# Shaping a minibinder against an NTF2 family protein

The target was a nuclear transport factor 2 (NTF2) family protein from Alcaligenaceae. Its binding site lay mostly on strands and adjoining loops, where a small hydrophobic patch sat among polar side chains, many of them arginines.

Target sequence: MMTTTSHFDCLEVVYGFFDALDTNAHDRALALFAEDGVWERQGKALEGHAAIKAALDARSPQRRTFHAILNPVVSLRGENQATVRFYLMAYEAHLDQDTPQPLAPIGIRRCEDRLVHDGQAWRIARKSSQAHLPAGR

The starting minibinder, 67 residues long: MDFSGFSDEFVEAMLEAANEIIAEYNNGELKATFEDTLEAIKAELKSVGFTEEQAESLIQQARNENI

Predicted structure:
């Protein structure tokens, strides 16, 4: 049976990651991954904190993002595993543009975060997604 | 979007190339502005035969991969 506290804790991990990403709080974003966590992006798997930190630290200061997490559904499996499935809608601005740009979403992705509880906190074991809208090829 | 006249393999290769260039921009590895980067990708896609609409669709798919 899902407990209310565990449900909200899992959601806070998902929301907290994107809040950290969008505010360039890279150490906070990194800490939400399990030590052997995997971030699947751009057809690649970033395995472990060193790879994830390198990707976070590489983010251009000229790119400002906002990620909206929509319609999340939490599924608890026992006391120490969970999945959170959600849609992700993102916006970006490029501070190196001279001309004002209209605010429009990049697109929508269907996402799954697999979480594990390590005895202290819920951590991201695997973060994955696939394009949802616009429809791909 | 209809990519008639191109193999699926070729379209996937072009999508991956566009994705890599956008990722390089997002990682601060390119000196061009974002707008110039996208225009260069579009010009290259058109040079290999994609219509403007097809090139824009591939660019949008590549941008989606970089969310």
């Amino acid at each position: 049976m899902m407990t209310t506290t565990s449900h909200f804790d899992c959601l806070e991990v998902v929301y907290g990651f994107f809040d950290a990403l969008d505010t360039n709080a890279h150490d906070r974003a990194l800490a939400l991954f399990a030590e052997d966590g995997v971030w699947e992006r751009q057809g690649k798997a970033l395995e472990g904190h060193a790879a994830i930190k390198a990707a976070l630290d590489a983010r251009s200061p000229q790119r400002r993002t906002f990620h909206a997490i929509l319609n999340p559904v939490v599924s608890l499996r026992g006391e120490n595993q969970a999945t959170v499935r959600f849609y992700l809608m993102a916006y970006e601005a490029h501070l190196d543009q001279d001309t004002p740009q209209p605010l429009a979403p990049i697109g929508i992705r269907r996402c799954e975060d697999r979480l594990v509880h390590d005895g202290q906190a819920w951590r991201i074991a695997r973060k994955s997604s696939q394009a949802h809208l616009p429809a791909g090829r | 979007m209809d990519f008639s006249g191109f193999s699926d393999e070729f379209v996937e290769a072009m999508l991956e190339a566009a994705n890599e260039i956008i990722a390089e921009y997002n990682n601060g590895e390119l000196k061009a502005t974002f707008e110039d980067t996208l225009e260069a990708i579009k010009a290259e896609l058109k040079s290999v035969g994609f219509t403007e609409e097809q090139a824009e669709s591939l660019i949008q798919q590549a941008r989606n991969e970089n969310i």

The binder's C-terminal Ile67 rested on that patch, formed by target Leu88, Ala90 and Ile106. Just before it, the end of helix 3 made hydrogen bonds and salt bridges with target residues including Arg41, Glu92 and Arg109. Helix 1 ran from target Arg137 to Ala58 and Ser60, while helix 2 touched target His94.

Each round mutated the best design so far, the incumbent, and was compared with it. All structures and effects on binding described here came from computation, not from experiment.

## Helix 2, helix 3 and the C-terminus

Round 1 tried Phe34Tyr/Asn64Gln, which lowered predicted affinity. Binder Phe34, in helix 2, had leaned on target His94. Binder Asn64, in helix 3, had hydrogen-bonded to the backbone of target Leu133 and, through its own backbone, to target Arg109. The variant could not be placed reliably on the target. Glutamine's extra methylene may have pushed its amide out of position, but neither mutation was tested separately.

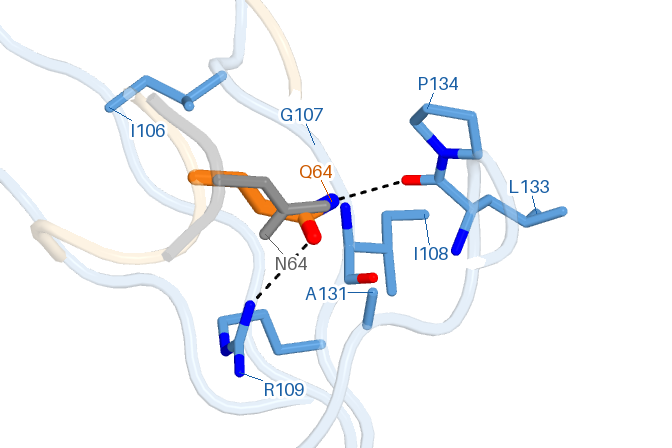
Asn64Gln near target Arg109 and Leu133, with the old side chain in gray, the new one in orange and target residues in blue. Here and below, any dashes link polar atoms that lie close in one sampled model; the description keeps to bonds found in a majority of the models.

Given Ile67Tyr in round 2, the binder was expected to bind no differently, so Ile67 stayed. The tyrosine kept contact with target His67, Leu88 and Arg109 and added hydrogen bonds to Arg41 and Ser129, but it left Ala90, Ile106 and Gly107. New polar contacts may have roughly paid for lost hydrophobic ones.

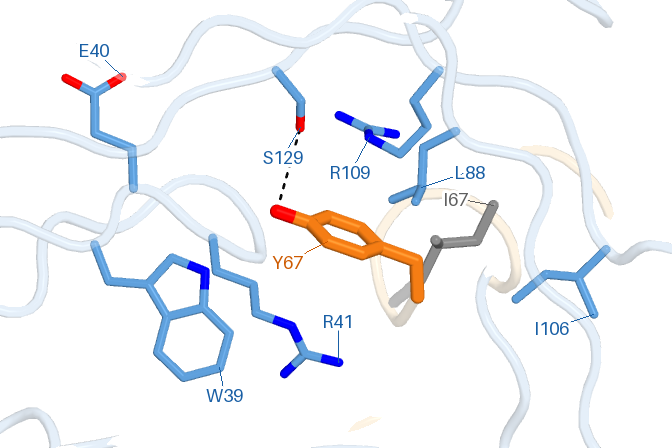
Ile67Tyr among target Arg41, Leu88, Arg109 and Ser129.

## The N-terminal region and target Arg137

The round 3 binder carried Val11Asp and fell far short of the incumbent in predicted binding. Val11, in helix 1, had nestled against target Arg137, and with aspartate no dependable complex emerged. An acid beside an arginine sounds attractive, but arginine also has a hydrocarbon stem, and this position probably needed a nonpolar surface to meet it.

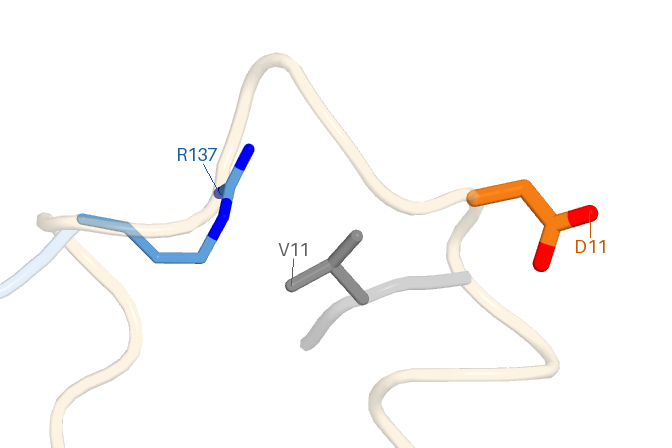
Val11Asp beside target Arg137, with the variant laid onto the earlier design's pose.

In round 4, the computed outcome for Glu12Pro was flat for binding, and the incumbent stood. Glu12 had only grazed target Arg137, and proline made no lasting contact. Binder Asp8 lost its salt bridge to that arginine, while binder Phe34 picked up target Gln97. Proline usually disrupts helices, but may have been tolerable this early in helix 1.

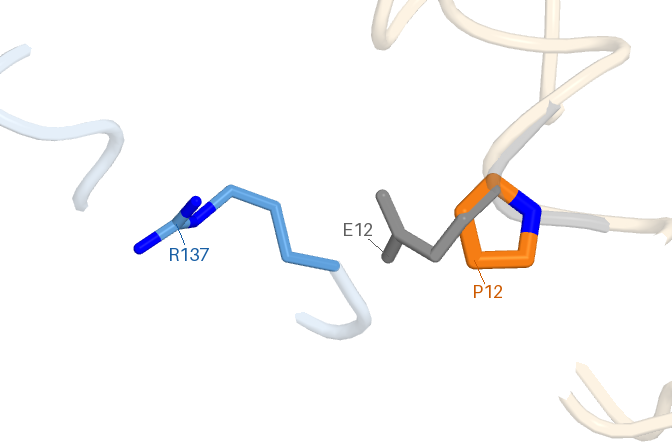
Glu12Pro near target Arg137.

Round 5's Phe3Arg/Arg63Gly variant was predicted to bind far less tightly than the incumbent. Binder Phe3, in the opening loop, had lain against target Arg137, and binder Arg63, in helix 3, had formed a salt bridge with target Glu92. The variant's placement was uncertain. Like charges meeting at position 3, the missing salt bridge and a helix loosened by glycine could each have contributed.

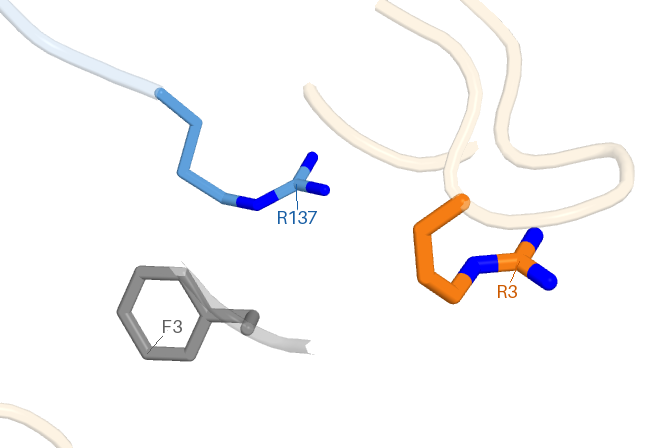
Phe3Arg beside target Arg137, with the variant overlaid on the earlier design's pose.

## The asparagines and the C-terminal patch

Round 6 introduced Asn64Asp/Asn66Glu, which sharply lowered predicted affinity. Alongside Asn64's bonds, binder Asn66 had hydrogen-bonded to target Gln42 and, through its backbone, to target Arg41 and Arg63. Despite all the nearby arginines, the two acids yielded no convincing complex. One possible reason is that an amide can donate hydrogen bonds, whereas a carboxylate can only accept them.

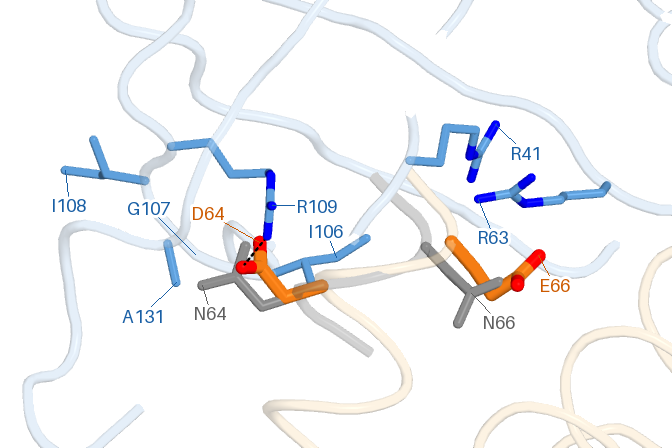
Asn64Asp/Asn66Glu with target Arg41, Arg63 and Arg109.

With Asn26Thr/Asn66Phe in round 7, the binder was expected to bind worse. Binder Asn26, late in helix 1, had shared a backbone hydrogen bond with target Ser60 and also bonded to target Arg63, a partner of binder Asn66. No trustworthy arrangement was found for the variant. Removing both amides may have unsettled this shared polar network.

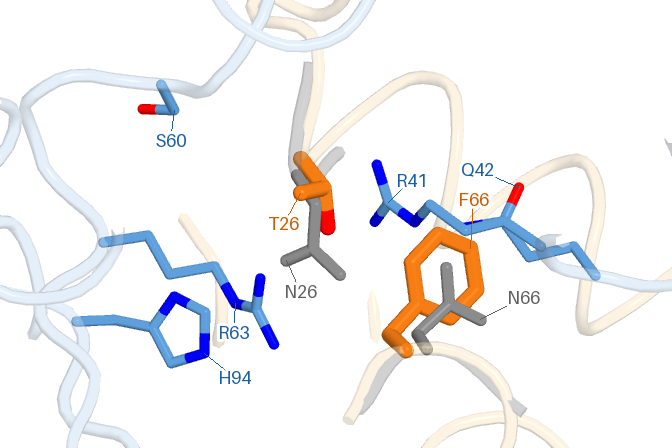
Asn26Thr/Asn66Phe with target Gln42, Ser60 and Arg63.

Carrying Asn27Pro, the round 8 binder underperformed the incumbent in modelled binding. Asn27 had touched target Ala58, and the variant's contacts could not be established. Proline lacks a backbone NH and may have distorted the end of helix 1, where neighboring Asn26 met the target's backbone.

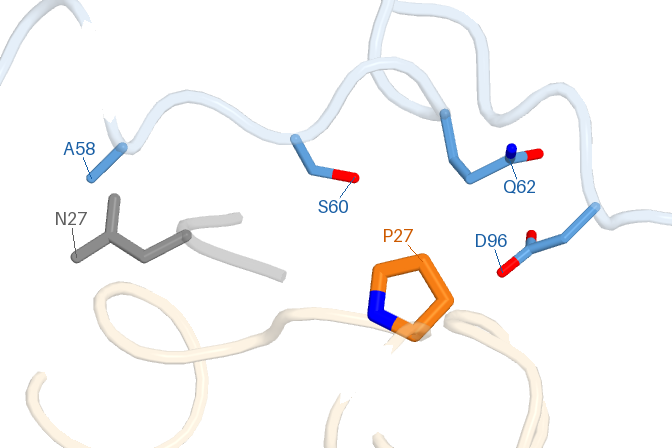
Asn27Pro near target Ala58 and Ser60, with the variant laid onto the earlier design's pose.

Computed against the incumbent, round 9's Ile67Val was neutral for binding and was not kept. The shorter valine still reached target Ala90, Ile106 and Arg109, though no longer His67, Leu88 or Gly107. Partial coverage of the patch was apparently enough.

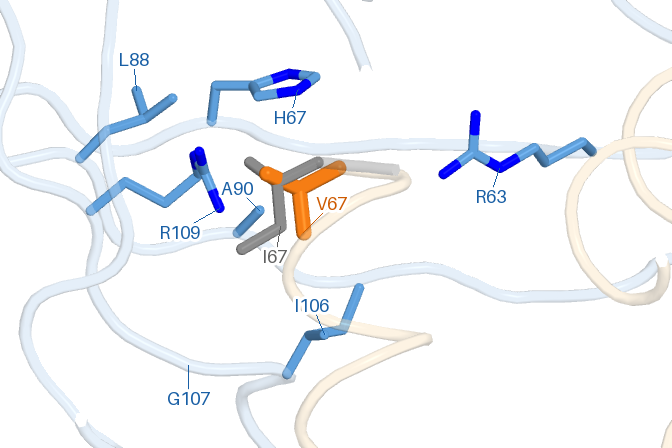
Ile67Val among target Leu88, Ala90, Ile106 and Arg109.

## Around target Glu92 and Arg109

Round 10's Glu12Asp/Phe34Tyr variant was predicted to bind more tightly, and it became the incumbent. Binder Asp12 formed a salt bridge with target Arg137, which the longer glutamate had only brushed. Binder Tyr34 kept its ring on target His94, touched Gln97 and gained a hydrogen bond to Glu92, a natural partner for its hydroxyl. These gains seem to have outweighed the loss of binder Phe3's contact with target Arg137 and binder Gln60's bond to target Ile106. Neither mutation can take sole credit, though the result cast suspicion on Asn64Gln in round 1.

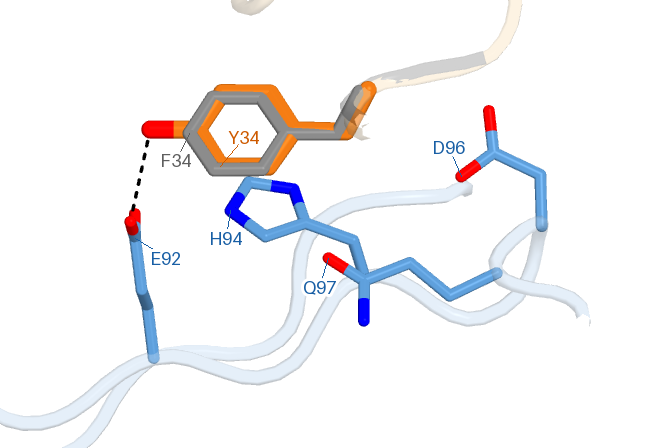
Phe34Tyr with target Glu92, His94 and Gln97.

In round 11, Ala23His/Asn64Trp greatly reduced predicted affinity. Binder Ala23, in helix 1, had hardly reached target Gln42, whereas Asn64 had bonded to target Arg109 and Leu133. The variant had no well-defined binding mode. Tryptophan was plausibly too bulky for the asparagine's place, although the histidine may also have mattered.

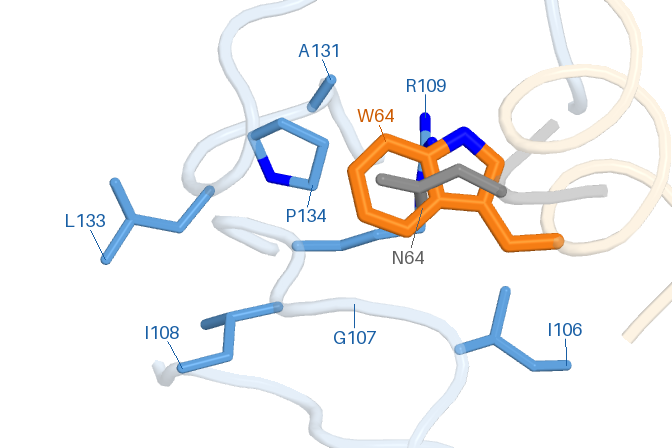
Asn64Trp among target Ile106, Arg109 and Leu133.

Given Arg63Val/Asn64Glu in round 12, the binder was expected to bind much worse. Valine could not reproduce the salt bridge to target Glu92, nor could a glutamate side chain donate a hydrogen bond to the backbone of target Leu133. With no reliable structure for the variant, either loss remained a possible cause.

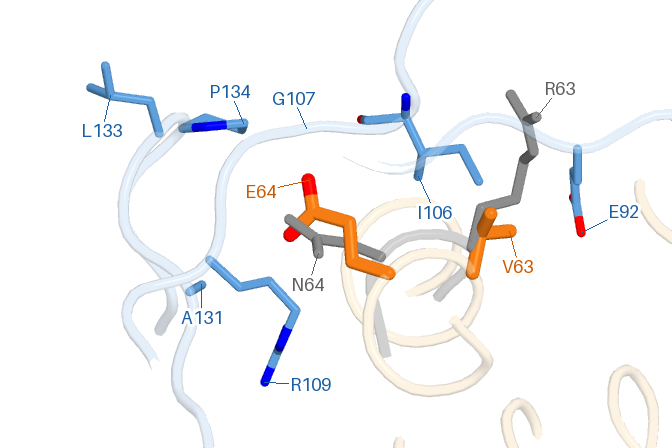
Arg63Val/Asn64Glu with target Glu92, Arg109 and Leu133.

## Along helices 1 and 3, from target Gln42 to Arg137

The round 13 binder carried Asn19Thr, outperformed the incumbent in predicted binding and replaced it. Midway along helix 1, Asn19 had only skimmed target Gln42, whereas threonine settled against it. Next door, binder Glu20 gained a salt bridge to target Lys44. The compact, branched side chain may have seated this stretch of helix more snugly.

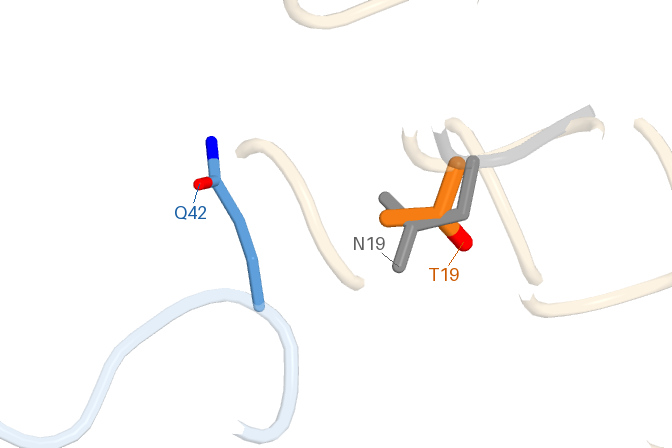
Asn19Thr beside target Gln42.

Round 14's Val11Trp/Ala23Gly variant was modelled as binding about as tightly as the incumbent and was set aside. Tryptophan lay against target Arg137 as valine had, consistent with a preference for nonpolar side chains there. Glycine, like alanine, scarcely met target Gln42. Binder Gln61 gained a hydrogen bond to the backbone of target Gly136, perhaps offsetting losses along helix 1 that included Glu20's salt bridge.

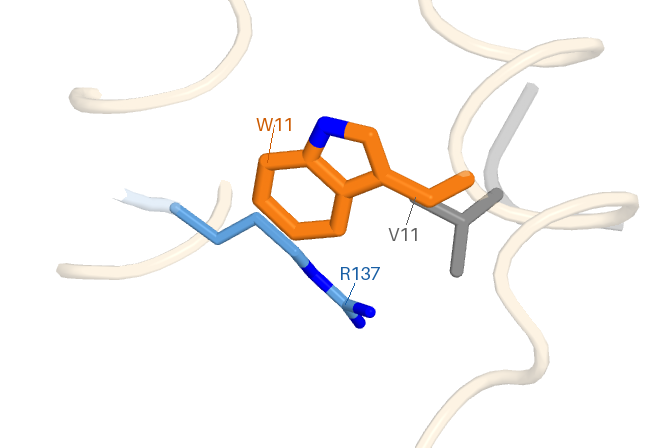
Val11Trp beside target Arg137.

Round 15 brought Ala23Gly/Ile67Phe, which lowered predicted affinity. Gly23 made no stable contact. Phe67 stayed on target Ala90 and Ile106 but traded Leu88, Gly107 and Arg109 for Thr65, Tyr91 and Glu92. Binder Asn64 lost its bonds to target Arg109 and Leu133, and binder Glu20 lost its salt bridge. Since tyrosine had been tolerated at position 67, the ring's placement seems a likelier problem than size alone.

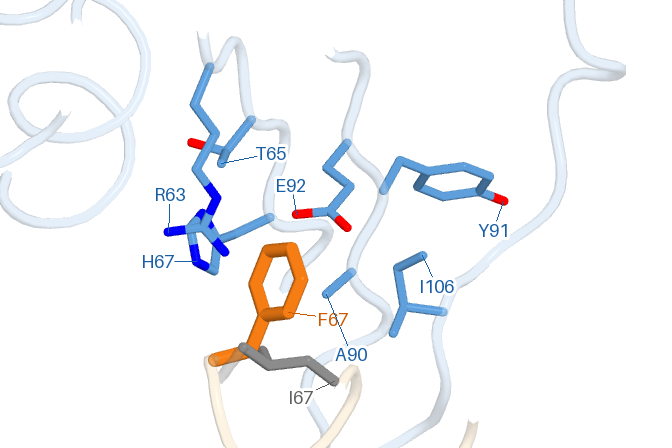
Ile67Phe among target Thr65, His67, Ala90 and Glu92.

In round 16, the computed outcome for Leu45Phe/Gln61Met was positive for binding, making this the new incumbent. Binder Gln61, in helix 3, had hovered at the edge of target Ala135, Gly136 and Arg137, whereas the flexible, nonpolar methionine rested on Arg137. Binder Asn64 also gained a hydrogen bond to the backbone of target Ile108. Position 45, in helix 2, had no persistent target contact before or after, so any contribution from it was presumably indirect. The two effects were not separated.

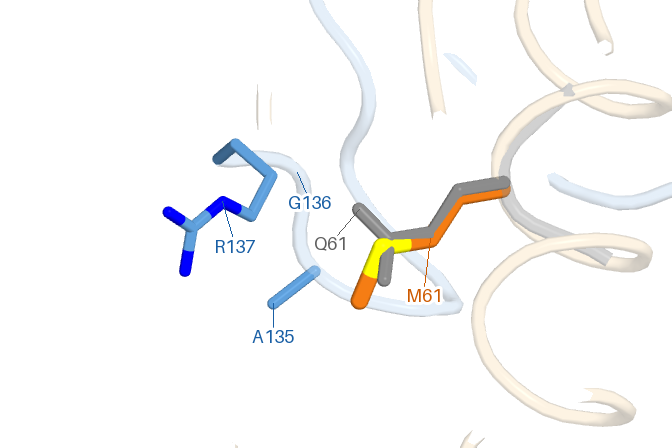
Gln61Met with target Ala135, Gly136 and Arg137.

Given Ala23Gly alone in round 17, the binder was expected to bind much as before, and Ala23 stayed. Either residue only grazed target Gln42, although binder Asn66 gained some packing there. This pointed toward Ile67Phe as the trouble in round 15, albeit on a slightly different background.

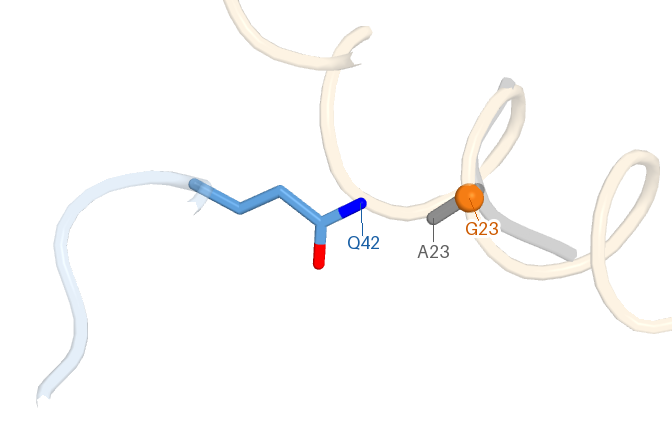
Ala23Gly near target Gln42.

## The whole interface

The best design came from round 16 and carried Glu12Asp/Asn19Thr/Phe34Tyr/Leu45Phe/Gln61Met. It was predicted to bind far better than the starting design, with a confidently modelled interface.

Final sequence: MDFSGFSDEFVDAMLEAATEIIAEYNNGELKATYEDTLEAIKAEFKSVGFTEEQAESLIQMARNENI

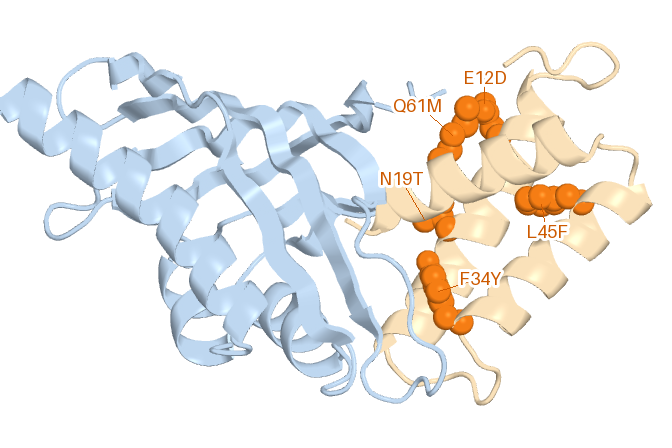
The final complex, with the target in pale blue, the binder in pale orange and side chains that differ from the start as orange spheres.

For this target, the predictions favored keeping the polar end of binder helix 3: Arg63 paired with target Glu92, Glu65 with target Arg109, Asn64 with the target's backbone and Asn66 with target Gln42. Every variant that replaced Asn64 fared worse, though always alongside a second mutation. At binder position 67, isoleucine covered the hydrophobic patch, with valine and tyrosine comparable and phenylalanine suspect.

Around target Arg137, the predictions favored nonpolar side chains at binder positions 11, 15 and 61, accompanied by acids at 8 and 12. The best design also offered Thr19 to target Gln42, Glu20 to target Lys44, and Tyr34 to target Glu92 and His94. The predictions argued against aspartate at binder position 11, proline at 27 and replacing the interface asparagines with acidic or bulky residues. Even on this arginine-rich surface, added negative charge appeared to be a poor substitute for existing packing and hydrogen bonds.